# Side-chain swaps in an antibody Fv against ribosomal protein bS6

The target was small ribosomal subunit protein bS6 from Myxococcia: MNLREYETLYILKPDLPDDQVAKLNERLTGVLGREGARILRLDVWGRKKLAYEVRKNPKGLYVHLSYLSQPQVVAEFERNLRVIESVIKYQTIRIADNVDVEERLRRQEAEDRLRAAEEARRAAEGPKVTESISETSEDNPREARSQKTSDSEAGEGRKDEAEFEGRKED

The starting Fv, with its heavy chain (HC) and light chain (LC) each numbered sequentially, was: VH: QVQLKESGPGLVAPSQSLSITCTVSGFSLTAYATSWIRQPPGKGLEWLGVIWSLGQTAYNSAFLSRLSISKDNSKSQVFLKMNSLQTDDTAIYYCVRDDFFVIDVWGAGTTVTVSS VL: DVLMTQTPLSLPVSLGDQASISCRSSQSLLDFNGISLLEWYLQKPGQSPQLLIYKASNRHSGVPDRFSGSGSGTDFTLKINRVEAEDLGLYYCFQNLRVPYTFGGGTKLEIK

Co-folded model of the target and the binder:
Amino acid sequence: MNLREYETLYILKPDLPDDQVAKLNERLTGVLGREGARILRLDVWGRKKLAYEVRKNPKGLYVHLSYLSQPQVVAEFERNLRVIESVIKYQTIRIADNVDVEERLRRQEAEDRLRAAEEARRAAEGPKVTESISETSEDNPREARSQKTSDSEAGEGRKDEAEFEGRKED
Amino acid sequence: QVQLKESGPGLVAPSQSLSITCTVSGFSLTAYATSWIRQPPGKGLEWLGVIWSLGQTAYNSAFLSRLSISKDNSKSQVFLKMNSLQTDDTAIYYCVRDDFFVIDVWGAGTTVTVSS
Amino acid sequence: DVLMTQTPLSLPVSLGDQASISCRSSQSLLDFNGISLLEWYLQKPGQSPQLLIYKASNRHSGVPDRFSGSGSGTDFTLKINRVEAEDLGLYYCFQNLRVPYTFGGGTKLEIK
């Protein structure tokens, strides 16, 4: 009747090429779509250090997927995650019961618009906030070329620890 | 019954833009990917690009920035736009369904002739 | 880009012959599950291509048993046991693993 809201976090081998990540994500979201789920958002969070090695991988590529479905769809979805070798770990949590699907979709669309607007504002603000004083150098869109100072890696790991108790059975 | 039907302009002058609409039926664009493929007269098949079920795209680098693929899920339509046409862009243009990395259904194709 | 090399380019046969077409890729076609993403198509004159074989060896629905695909990784073969008149046309292999997806150059199966 009513759908439930779920979030699945899955971790991929860190060396999986980007176009294979895209195909894997298409496979997984396709499984959900064909089982009657409604996809809210898929986010690739990036490669992160794991709290411990998983299948000899000290890092993993994190993918976060939010969706509305019946509970039995989650079992089928996780079965698909379990058989994919490049998926080294996964976990699903239930966020809400008895979700009004159309209201939740409208809310997701509004959230997505706000996120896009914030990203656009951030891009427009860049590091050139103080250049308005004198517009002598007509060609200011070039700070990207001025400093390729390598990102000598902040050293400290992210505050977002890679603790994730997934279900990946062999 | 799964079908894809291409609708395009037929004749286009050089340097102009091409727009083709693929109307699909029998499946949802939110559950399947759609690719565009072309075939110049008397020649082989050439993959142009894909739009994924969630709307992301990938393109054949030979066409770089002159291709754009978009869709409208509610209208069951996929759109191909190609800029700066030349006579060697003359071809039959197909839209095709991708079922978990298998191209299983082809449209009938629409012929686009680029001629002055 | 993954280069797909088909041989032969032209394959003249008599009806009832066995036909064999080779396709080689410049890179492995194994996906994230170890499945070779290699497809075979037949294009009859004046028609759209039609799927024959997917994932290297699986016959598409409605394809006769006389068609079989084999191979893995980089080397693939399509075989037609007892060629019939309806089998004549252009055969293409296709990889759907790595962008840009690419076709082989084609093989024309024709009467001697």
């Amino acid at each position: 009747m009513n759908l439930r809201e779920y979030e699945t976090l899955y971790i991929l081998k860190p060396d999986l090429p980007d176009d294979q990540v895209a195909k894997l994500n298409e496979r997984l979201t396709g499984v959900l779509g064909r089982e009657g789920a409604r996809i809210l958002r898929l986010d690739v969070w990036g490669r992160k250090k794991l709290a411990y090695e998983v299948r000899k991988n000290p890092k993993g590529l994190y993918v976060h997927l939010s969706y509305l479905s019946q509970p039995q769809v989650v079992a089928e979805f996780e079965r698909n995650l379990r058989v994919i070798e490049s998926v080294i770990k996964y976990q699903t949590i239930r966020i809400a019961d008895n979700v009004d699907v159309e209201e939740r979709l409208r809310r997701q669309e509004a959230e997505d618009r706000l996120r896009a607007a914030e990203e656009a504002r951030r891009a427009a603000e860049g590091p050139k906030v103080t250049e308005s004083i004198s517009e002598t150098s007509e060609d200011n869109p070039r700070e990207a070329r001025s400093q390729k100072t390598s990102d000598s890696e902040a050293g400290e790991g992210r505050k977002d620890e890679a603790e994730f108790e997934g279900r990946k059975e062999d | 019954q799964v079908q894809l039907k291409e609708s395009g302009p037929g004749l286009v002058a050089p340097s102009q833009s091409l727009s083709i609409t693929c109307t699909v039926s029998g499946f949802s664009l939110t559950a399947y990917a759609t690719s565009w493929i072309r075939q110049p007269p008397g020649k082989g098949l050439e993959w142009l690009g894909v739009i994924w079920s969630l709307g992301q795209t990938a393109y054949n680098s030979a066409f770089l920035s002159r291709l754009s693929i978009s869709k409208d899920n509610s209208k069951s339509q996929v759109f191909l736009k190609m800029n700066s046409l030349q006579t060697d862009d003359t071809a039959i243009y197909y839209c095709v369904r991708d079922d978990f990395f298998v191209i299983d259904v082809w449209g009938a194709g629409t012929t686009v002739t680029v001629s002055s | 880009d993954v280069l797909m090399t088909q041989t032969p380019l032209s394959l003249p046969v008599s009806l009832g012959d066995q036909a064999s077409i080779s396709c080689r890729s410049s890179q492995s076609l194994l996906d994230f599950n170890g499945i070779s993403l290699l497809e075979w198509y037949l294009q009859k004159p004046g028609q759209s291509p039609q799927l024959l074989i997917y994932k290297a060896s699986n016959r598409h629905s409605g394809v006769p048993d006389r068609f079989s695909g084999s191979g893995s990784g980089t080397d693939f073969t399509l075989k037609i046991n007892r060629v019939e008149a309806e089998d004549l046309g252009l055969y293409y292999c296709f990889q759907n693993l790595r962008v840009p997806y690419t076709f082989g150059g084609g093989t024309k199966l024709e009467i001697k």

All structures and binding outcomes described here were computed, not measured.

## HC Q56L

The first variant, HC Q56L, was predicted to impair binding severely. HC Gln56, in CDR-H2, had made no steady contact with the target, yet with the hydrophobic leucine in its place the Fv could no longer be positioned with confidence. The contacts did not explain the loss, and the starting design remained the incumbent.

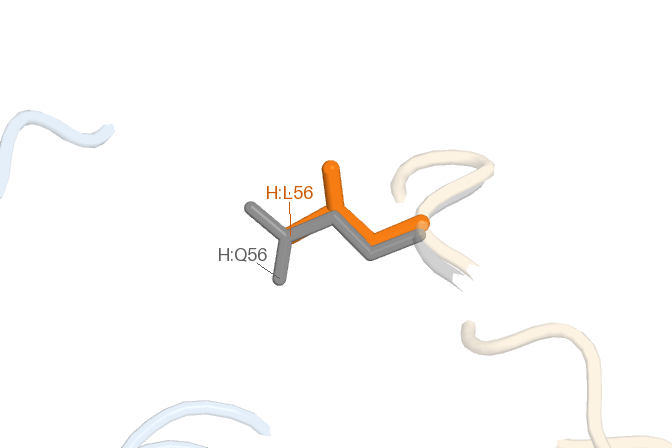
HC Q56L laid onto the earlier pose, with no target residue near enough to draw; close-ups show old side chains in gray, new ones in orange and target residues in blue. Here and below, any dashes link polar atoms that lie close in one sampled model; the text goes by what most predictions agree on, which may be fewer bonds.

## HC D99Y

The calculation strongly disfavored HC D99Y. In CDR-H3, HC Asp99 had formed a salt bridge with target Arg34, and the tyrosine variant had no reliable pose. Tyrosine removed the negative charge and added a bulky ring, either of which could have disturbed the fit.

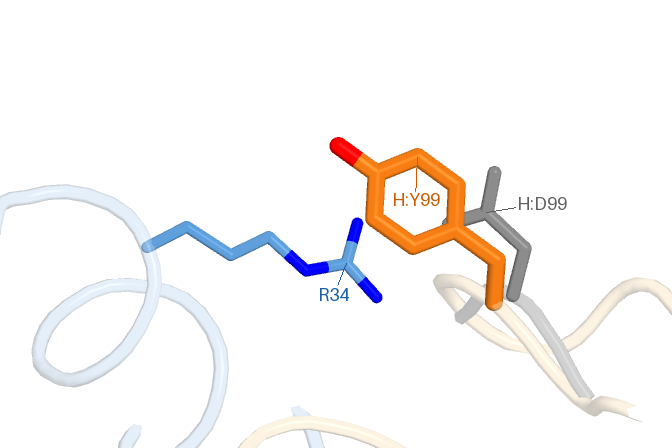
HC D99Y laid onto the earlier pose, beside target Arg34.

## HC L54I + HC D99E

HC L54I + HC D99E was predicted to impair binding by a wide margin. HC Leu54 had rested against target Thr29, Ile39 and Leu42, while HC Asp99 paired with Arg34. Both swaps were conservative: isoleucine moved a branch closer to the backbone, and glutamate held the same charge farther out. Even so, no convincing complex emerged. Shape and reach may have mattered, though neither swap could be blamed individually.

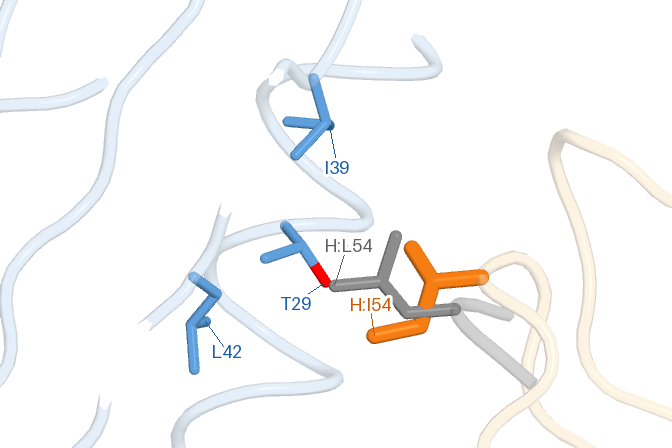
HC L54I laid onto the earlier pose, near target Thr29, Ile39 and Leu42.

## HC F101L

HC F101L was heavily disfavored by the calculation. The ring of HC Phe101, in CDR-H3, had lain against Lys23, Glu26 and Arg27 on a target helix. With leucine, the binding arrangement became uncertain. Long charged side chains offer hydrocarbon stretches that a flat ring can cover, so being hydrophobic was probably not enough here.

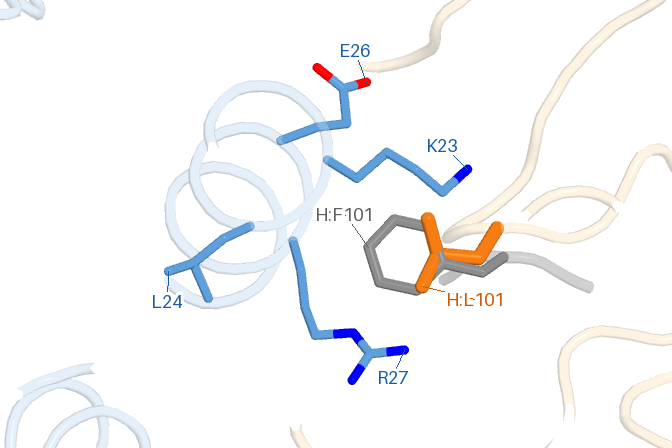
HC F101L with target Lys23, Leu24, Glu26 and Arg27.

## LC F32Q + LC N33Y

For LC F32Q + LC N33Y, the prediction was greatly impaired binding. In CDR-L1, LC Phe32 had packed against target Lys23, Leu24 and Ile84, whereas LC Asn33 only grazed Val83, Ile84 and Glu85. The variant effectively moved the aromatic ring one position along and could not be placed reliably. Lost packing at 32 and added bulk at 33 were both plausible causes.

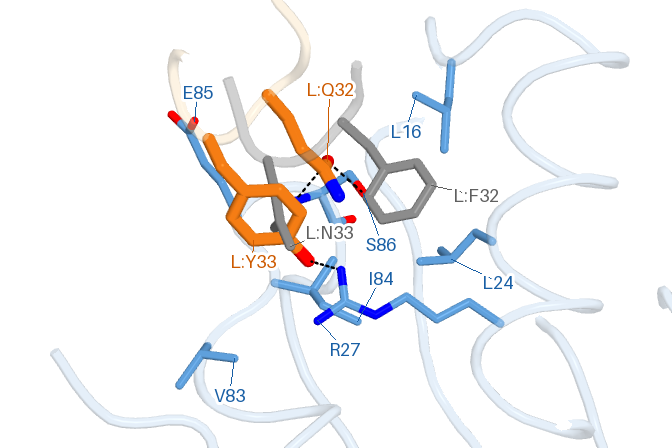
LC F32Q + LC N33Y amid target Leu16, Leu24, Arg27 and Val83 through Ser86.

## HC F101M + LC F32L

The calculation also came down hard against HC F101M + LC F32L. The two phenylalanines had both touched target Lys23, with the HC ring extending to Glu26 and Arg27 and the LC ring to Leu24 and Ile84. Methionine and leucine kept the hydrophobic character but yielded no trustworthy pose. This hinted at a need for aromatic surfaces, without showing which ring mattered more.

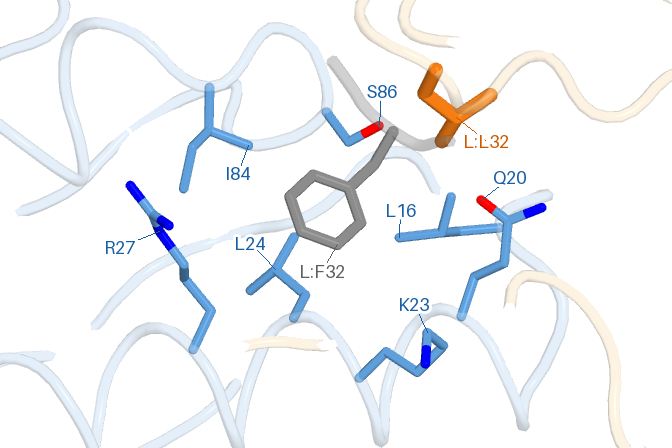
LC F32L laid onto the earlier pose, with nearby target residues including Lys23, Leu24 and Ile84.

## LC F32N + LC L97I

LC F32N + LC L97I was predicted to impair binding sharply. A small polar amide replaced the ring that had covered target Lys23, Leu24 and Ile84, and isoleucine reshaped the CDR-L3 side chain that had leaned on Gln20. The resulting pose was too uncertain to interpret. Losing the ring was the larger chemical change, but the two effects were not separated.

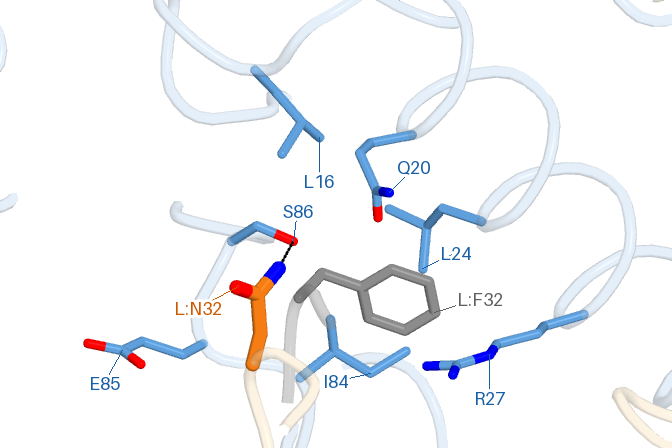
LC F32N with target residues including Gln20, Leu24 and Ile84.

## HC S53D + LC V99T

HC S53D + LC V99T was strongly disfavored. HC Ser53 had hydrogen-bonded to target Glu26 through both backbone and side chain, and LC Val99 had made a backbone hydrogen bond to Asp19. The variant did not settle into a dependable pose. Aspartate may have repelled Glu26 where serine could donate a bond, although a contribution from the more polar threonine could not be excluded.

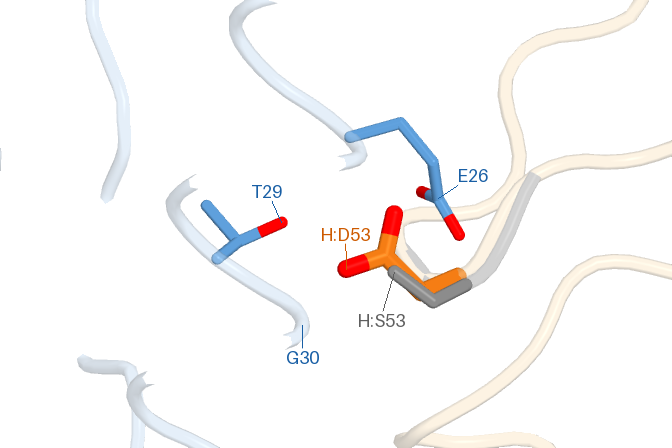
HC S53D laid onto the earlier pose, near target Glu26, Thr29 and Gly30.

## LC F32V

The single swap LC F32V was predicted to impair binding drastically. Where phenylalanine had reached target Lys23, Leu24 and Ile84, valine left the Fv without a credible placement. This isolated position 32 as sensitive. Together with the glutamine, leucine and asparagine variants, it suggested that the site needed a broad ring.

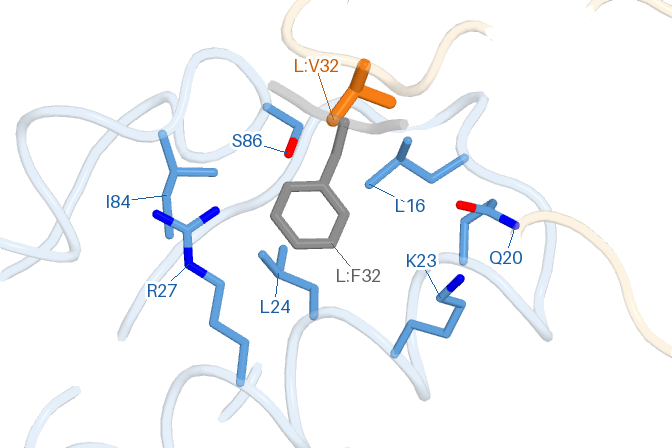
LC F32V with target residues including Lys23, Leu24 and Ile84.

## HC F100G

HC F100G was predicted to improve binding and became the incumbent. In CDR-H3, HC Phe100 had packed against target Arg27, Gly30, Val31 and Arg34. Glycine gave up that packing and formed a backbone hydrogen bond to Lys23.

The surrounding interface rearranged too. New hydrogen bonds linked the HC Ala33 backbone to target Glu26, HC Ser53 to Thr29, and LC Asn33 to the backbone of Glu85. Meanwhile, HC Asp99 lost its salt bridge to Arg34, and HC Phe101 left Lys23. Removing the ring and freeing the backbone may have let the loops sit better against the helix. The salt bridge was dispensable in this pose, so the earlier results at HC 99 might have reflected loop shape as much as charge.

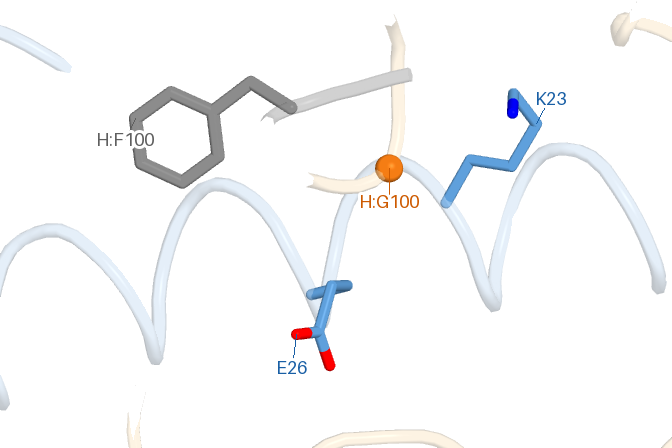
HC F100G near target Lys23 and Glu26, with the old binder laid onto the new pose.

## HC L54V + LC N96D

The calculation favored HC L54V + LC N96D, and both swaps were carried forward. The shorter HC Val54 retained contact with target Thr29 but drew back from Ile39 and Leu42. In CDR-L3, LC Asn96 had made a backbone hydrogen bond to target Lys23, and aspartate now formed a salt bridge with it.

Elsewhere, HC Gly100 gained a backbone hydrogen bond to target Arg27, LC Asn33 lost its contacts with Ile84 and Glu85, and LC Tyr101 lost its hydrogen bond to Lys23. The new charge pair was an appealing explanation, but neither swap was tested alone.

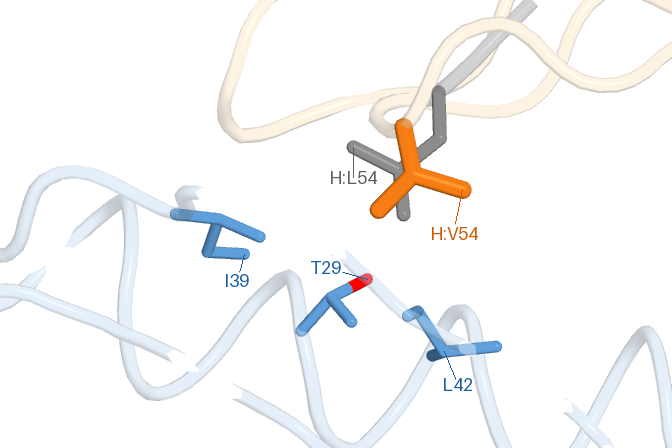
HC L54V with target Thr29, Ile39 and Leu42.

## HC F101E + LC F32Y

HC F101E + LC F32Y was predicted to impair binding severely. In the incumbent, HC Phe101 rested on target Arg27, and LC Phe32 now lay against Leu16. Glutamate could in principle have paired with the arginine, and tyrosine added only a hydroxyl, yet no reliable complex resulted. As with leucine and methionine at HC 101, the missing ring was a possible cause.

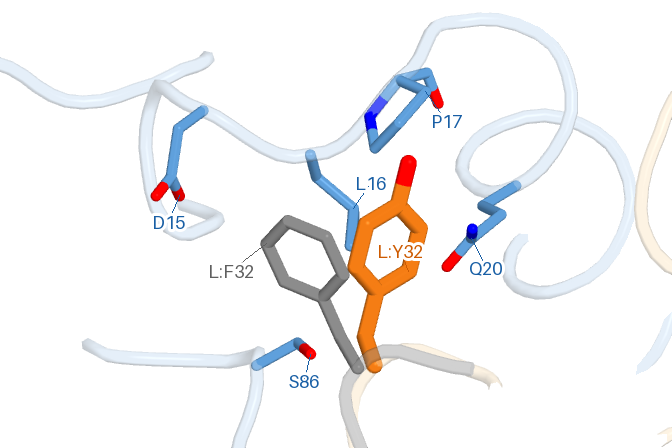
LC F32Y laid onto the earlier pose, near target Asp15, Leu16, Pro17, Gln20 and Ser86.

## LC D31T + LC L97N

The calculation weighed heavily against LC D31T + LC L97N. LC Asp31, in CDR-L1, had only brushed target Gln20 and Arg27, while LC Leu97 packed against Gln20. With one swap removing a charge and the other a hydrophobic surface, the variant's position on the target was left unresolved. Either could have been responsible.

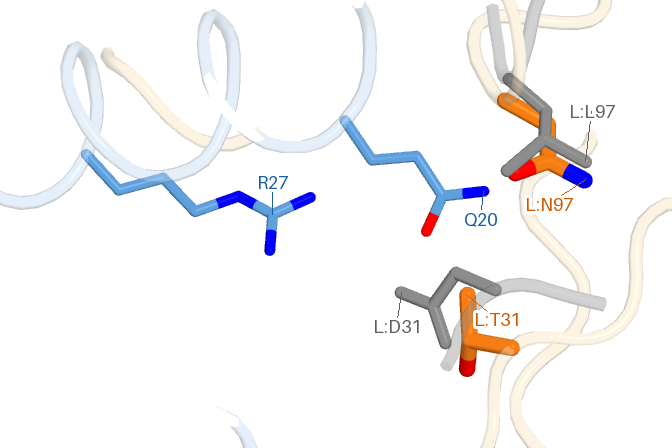
LC D31T + LC L97N laid onto the earlier pose, beside target Gln20 and Arg27.

## LC F32Y

On its own, LC F32Y left predicted binding essentially unchanged, and the incumbent kept its phenylalanine. Tyrosine preserved the contact with target Leu16, also touched Ser86, and made a backbone hydrogen bond to Gln20. This tolerance fitted a preference for an aromatic ring at LC 32. It also pointed to HC F101E as the likely source of the loss in the earlier pair.

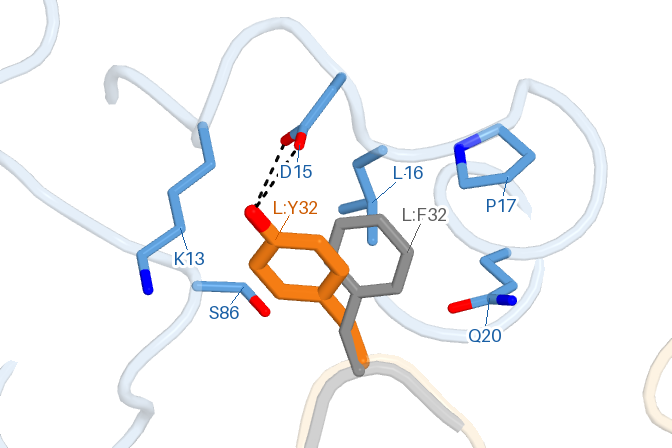
LC F32Y with target Lys13, Asp15, Leu16, Pro17, Gln20 and Ser86.

## LC D31T

LC D31T alone was strongly disfavored by the calculation. Although the aspartate had made only glancing contact with target Gln20 and Arg27, threonine left no dependable pose. Such light contacts did not account for the loss; the aspartate may have shaped CDR-L1 or offered a helpful charge near Arg27. This swap was enough to explain the result with LC L97N, whose own effect remained unknown.

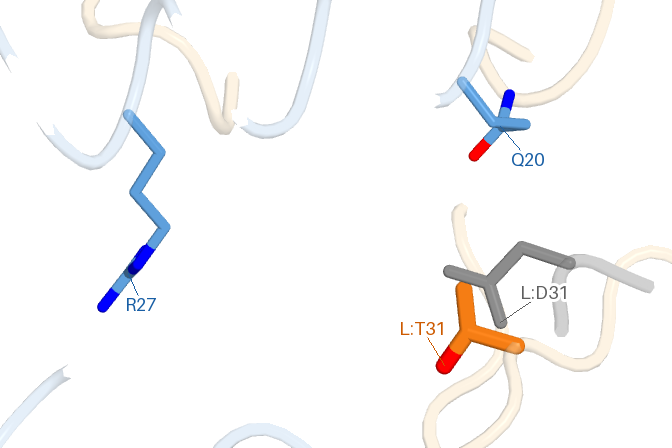
LC D31T beside target Gln20 and Arg27.

## HC T30F + HC A31G

HC T30F + HC A31G was predicted to improve binding, and the pair joined the incumbent. In CDR-H1, HC Thr30 had just skimmed target Gly33, whereas phenylalanine packed against Arg38 on a target strand. HC Gly31 gave up alanine's contact with Gly33 but kept the backbone hydrogen bond to Arg34. HC Trp52 lost contact with target Lys23, and HC Gly100 lost its bond to Arg27.

An aromatic face suits arginine's flat, charged end, and glycine may have helped the loop accommodate the ring. Their separate contributions were not established.

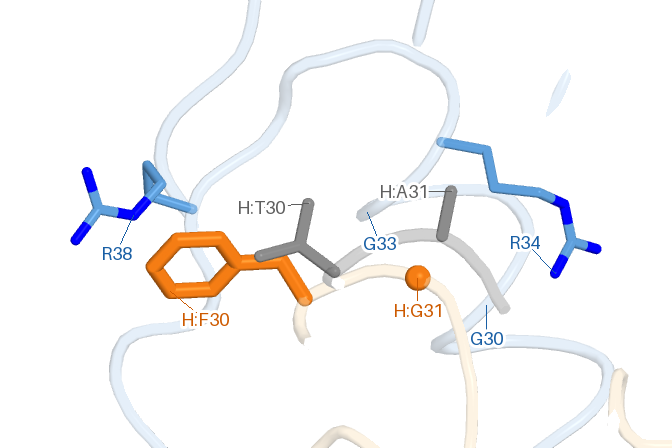
HC T30F + HC A31G with target Gly30, Gly33, Arg34 and Arg38.

## LC N33H

The calculation was about neutral on LC N33H, so the swap was not kept. Asparagine had sat at the fringe of target Arg27, Glu85 and Ser86. Histidine packed against Glu85 and hydrogen-bonded to Ser86, but LC Phe32 lost contact with Pro17 and LC Arg98 lost its salt bridge to Asp19. The gains and losses may simply have cancelled.

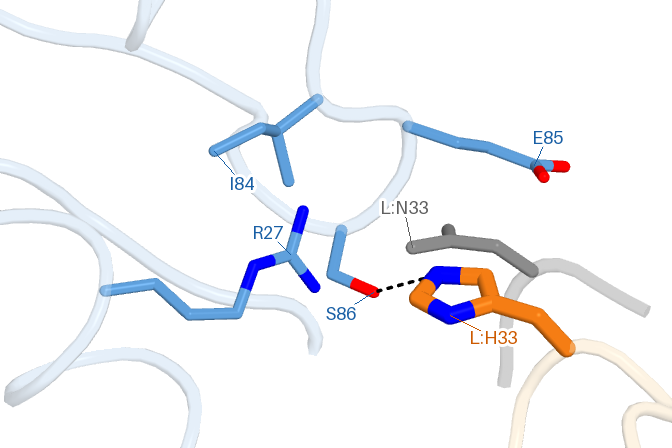
LC N33H with target Arg27, Ile84, Glu85 and Ser86.

## The final design

The best design carried HC T30F + HC A31G + HC L54V + HC F100G + LC N96D. It had a confidently modelled interface and was predicted to bind far better than the start.

Its sequence was: VH: QVQLKESGPGLVAPSQSLSITCTVSGFSLFGYATSWIRQPPGKGLEWLGVIWSVGQTAYNSAFLSRLSISKDNSKSQVFLKMNSLQTDDTAIYYCVRDDGFVIDVWGAGTTVTVSS VL: DVLMTQTPLSLPVSLGDQASISCRSSQSLLDFNGISLLEWYLQKPGQSPQLLIYKASNRHSGVPDRFSGSGSGTDFTLKINRVEAEDLGLYYCFQDLRVPYTFGGGTKLEIK

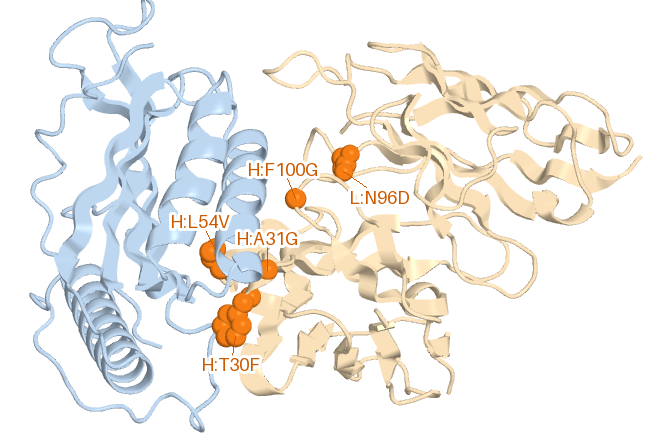
The final complex, with the target in pale blue, the binder in pale orange and the changed side chains as orange spheres.

## What the predictions favored against bS6

The modelled interface centered on the target helix running from Asp19 to Arg34. The favored design met its charges with complementary partners: LC Asp96 for Lys23 and LC Arg98 for Asp19. HC Ser53 supplied a small hydroxyl for Glu26 and Thr29, while the backbones of HC Gly31, HC Ala33 and LC Val99 bonded to Arg34, Glu26 and Asp19, respectively.

Aromatic rings provided much of the packing. HC Phe101 covered target Arg27, HC Phe30 reached Arg38, HC Tyr32 lay on Arg34, and HC Trp52 met Ala22 and Glu26. LC 32 accepted phenylalanine or tyrosine beside the loop around Leu16. Aliphatic side chains filled in, with HC Val54 at Thr29 and Ile39, LC Leu97 at Gln20 and LC Leu37 at Lys23. At HC 100, the predictions preferred glycine to a ring.

The calculations argued against non-aromatic replacements at HC 101 and LC 32, tyrosine at HC 99 in the starting design and, less certainly, an acid at HC 53 facing Glu26. They also favored keeping HC Gln56 and LC Asp31, where swaps were predicted to be costly despite little or no contact with the target.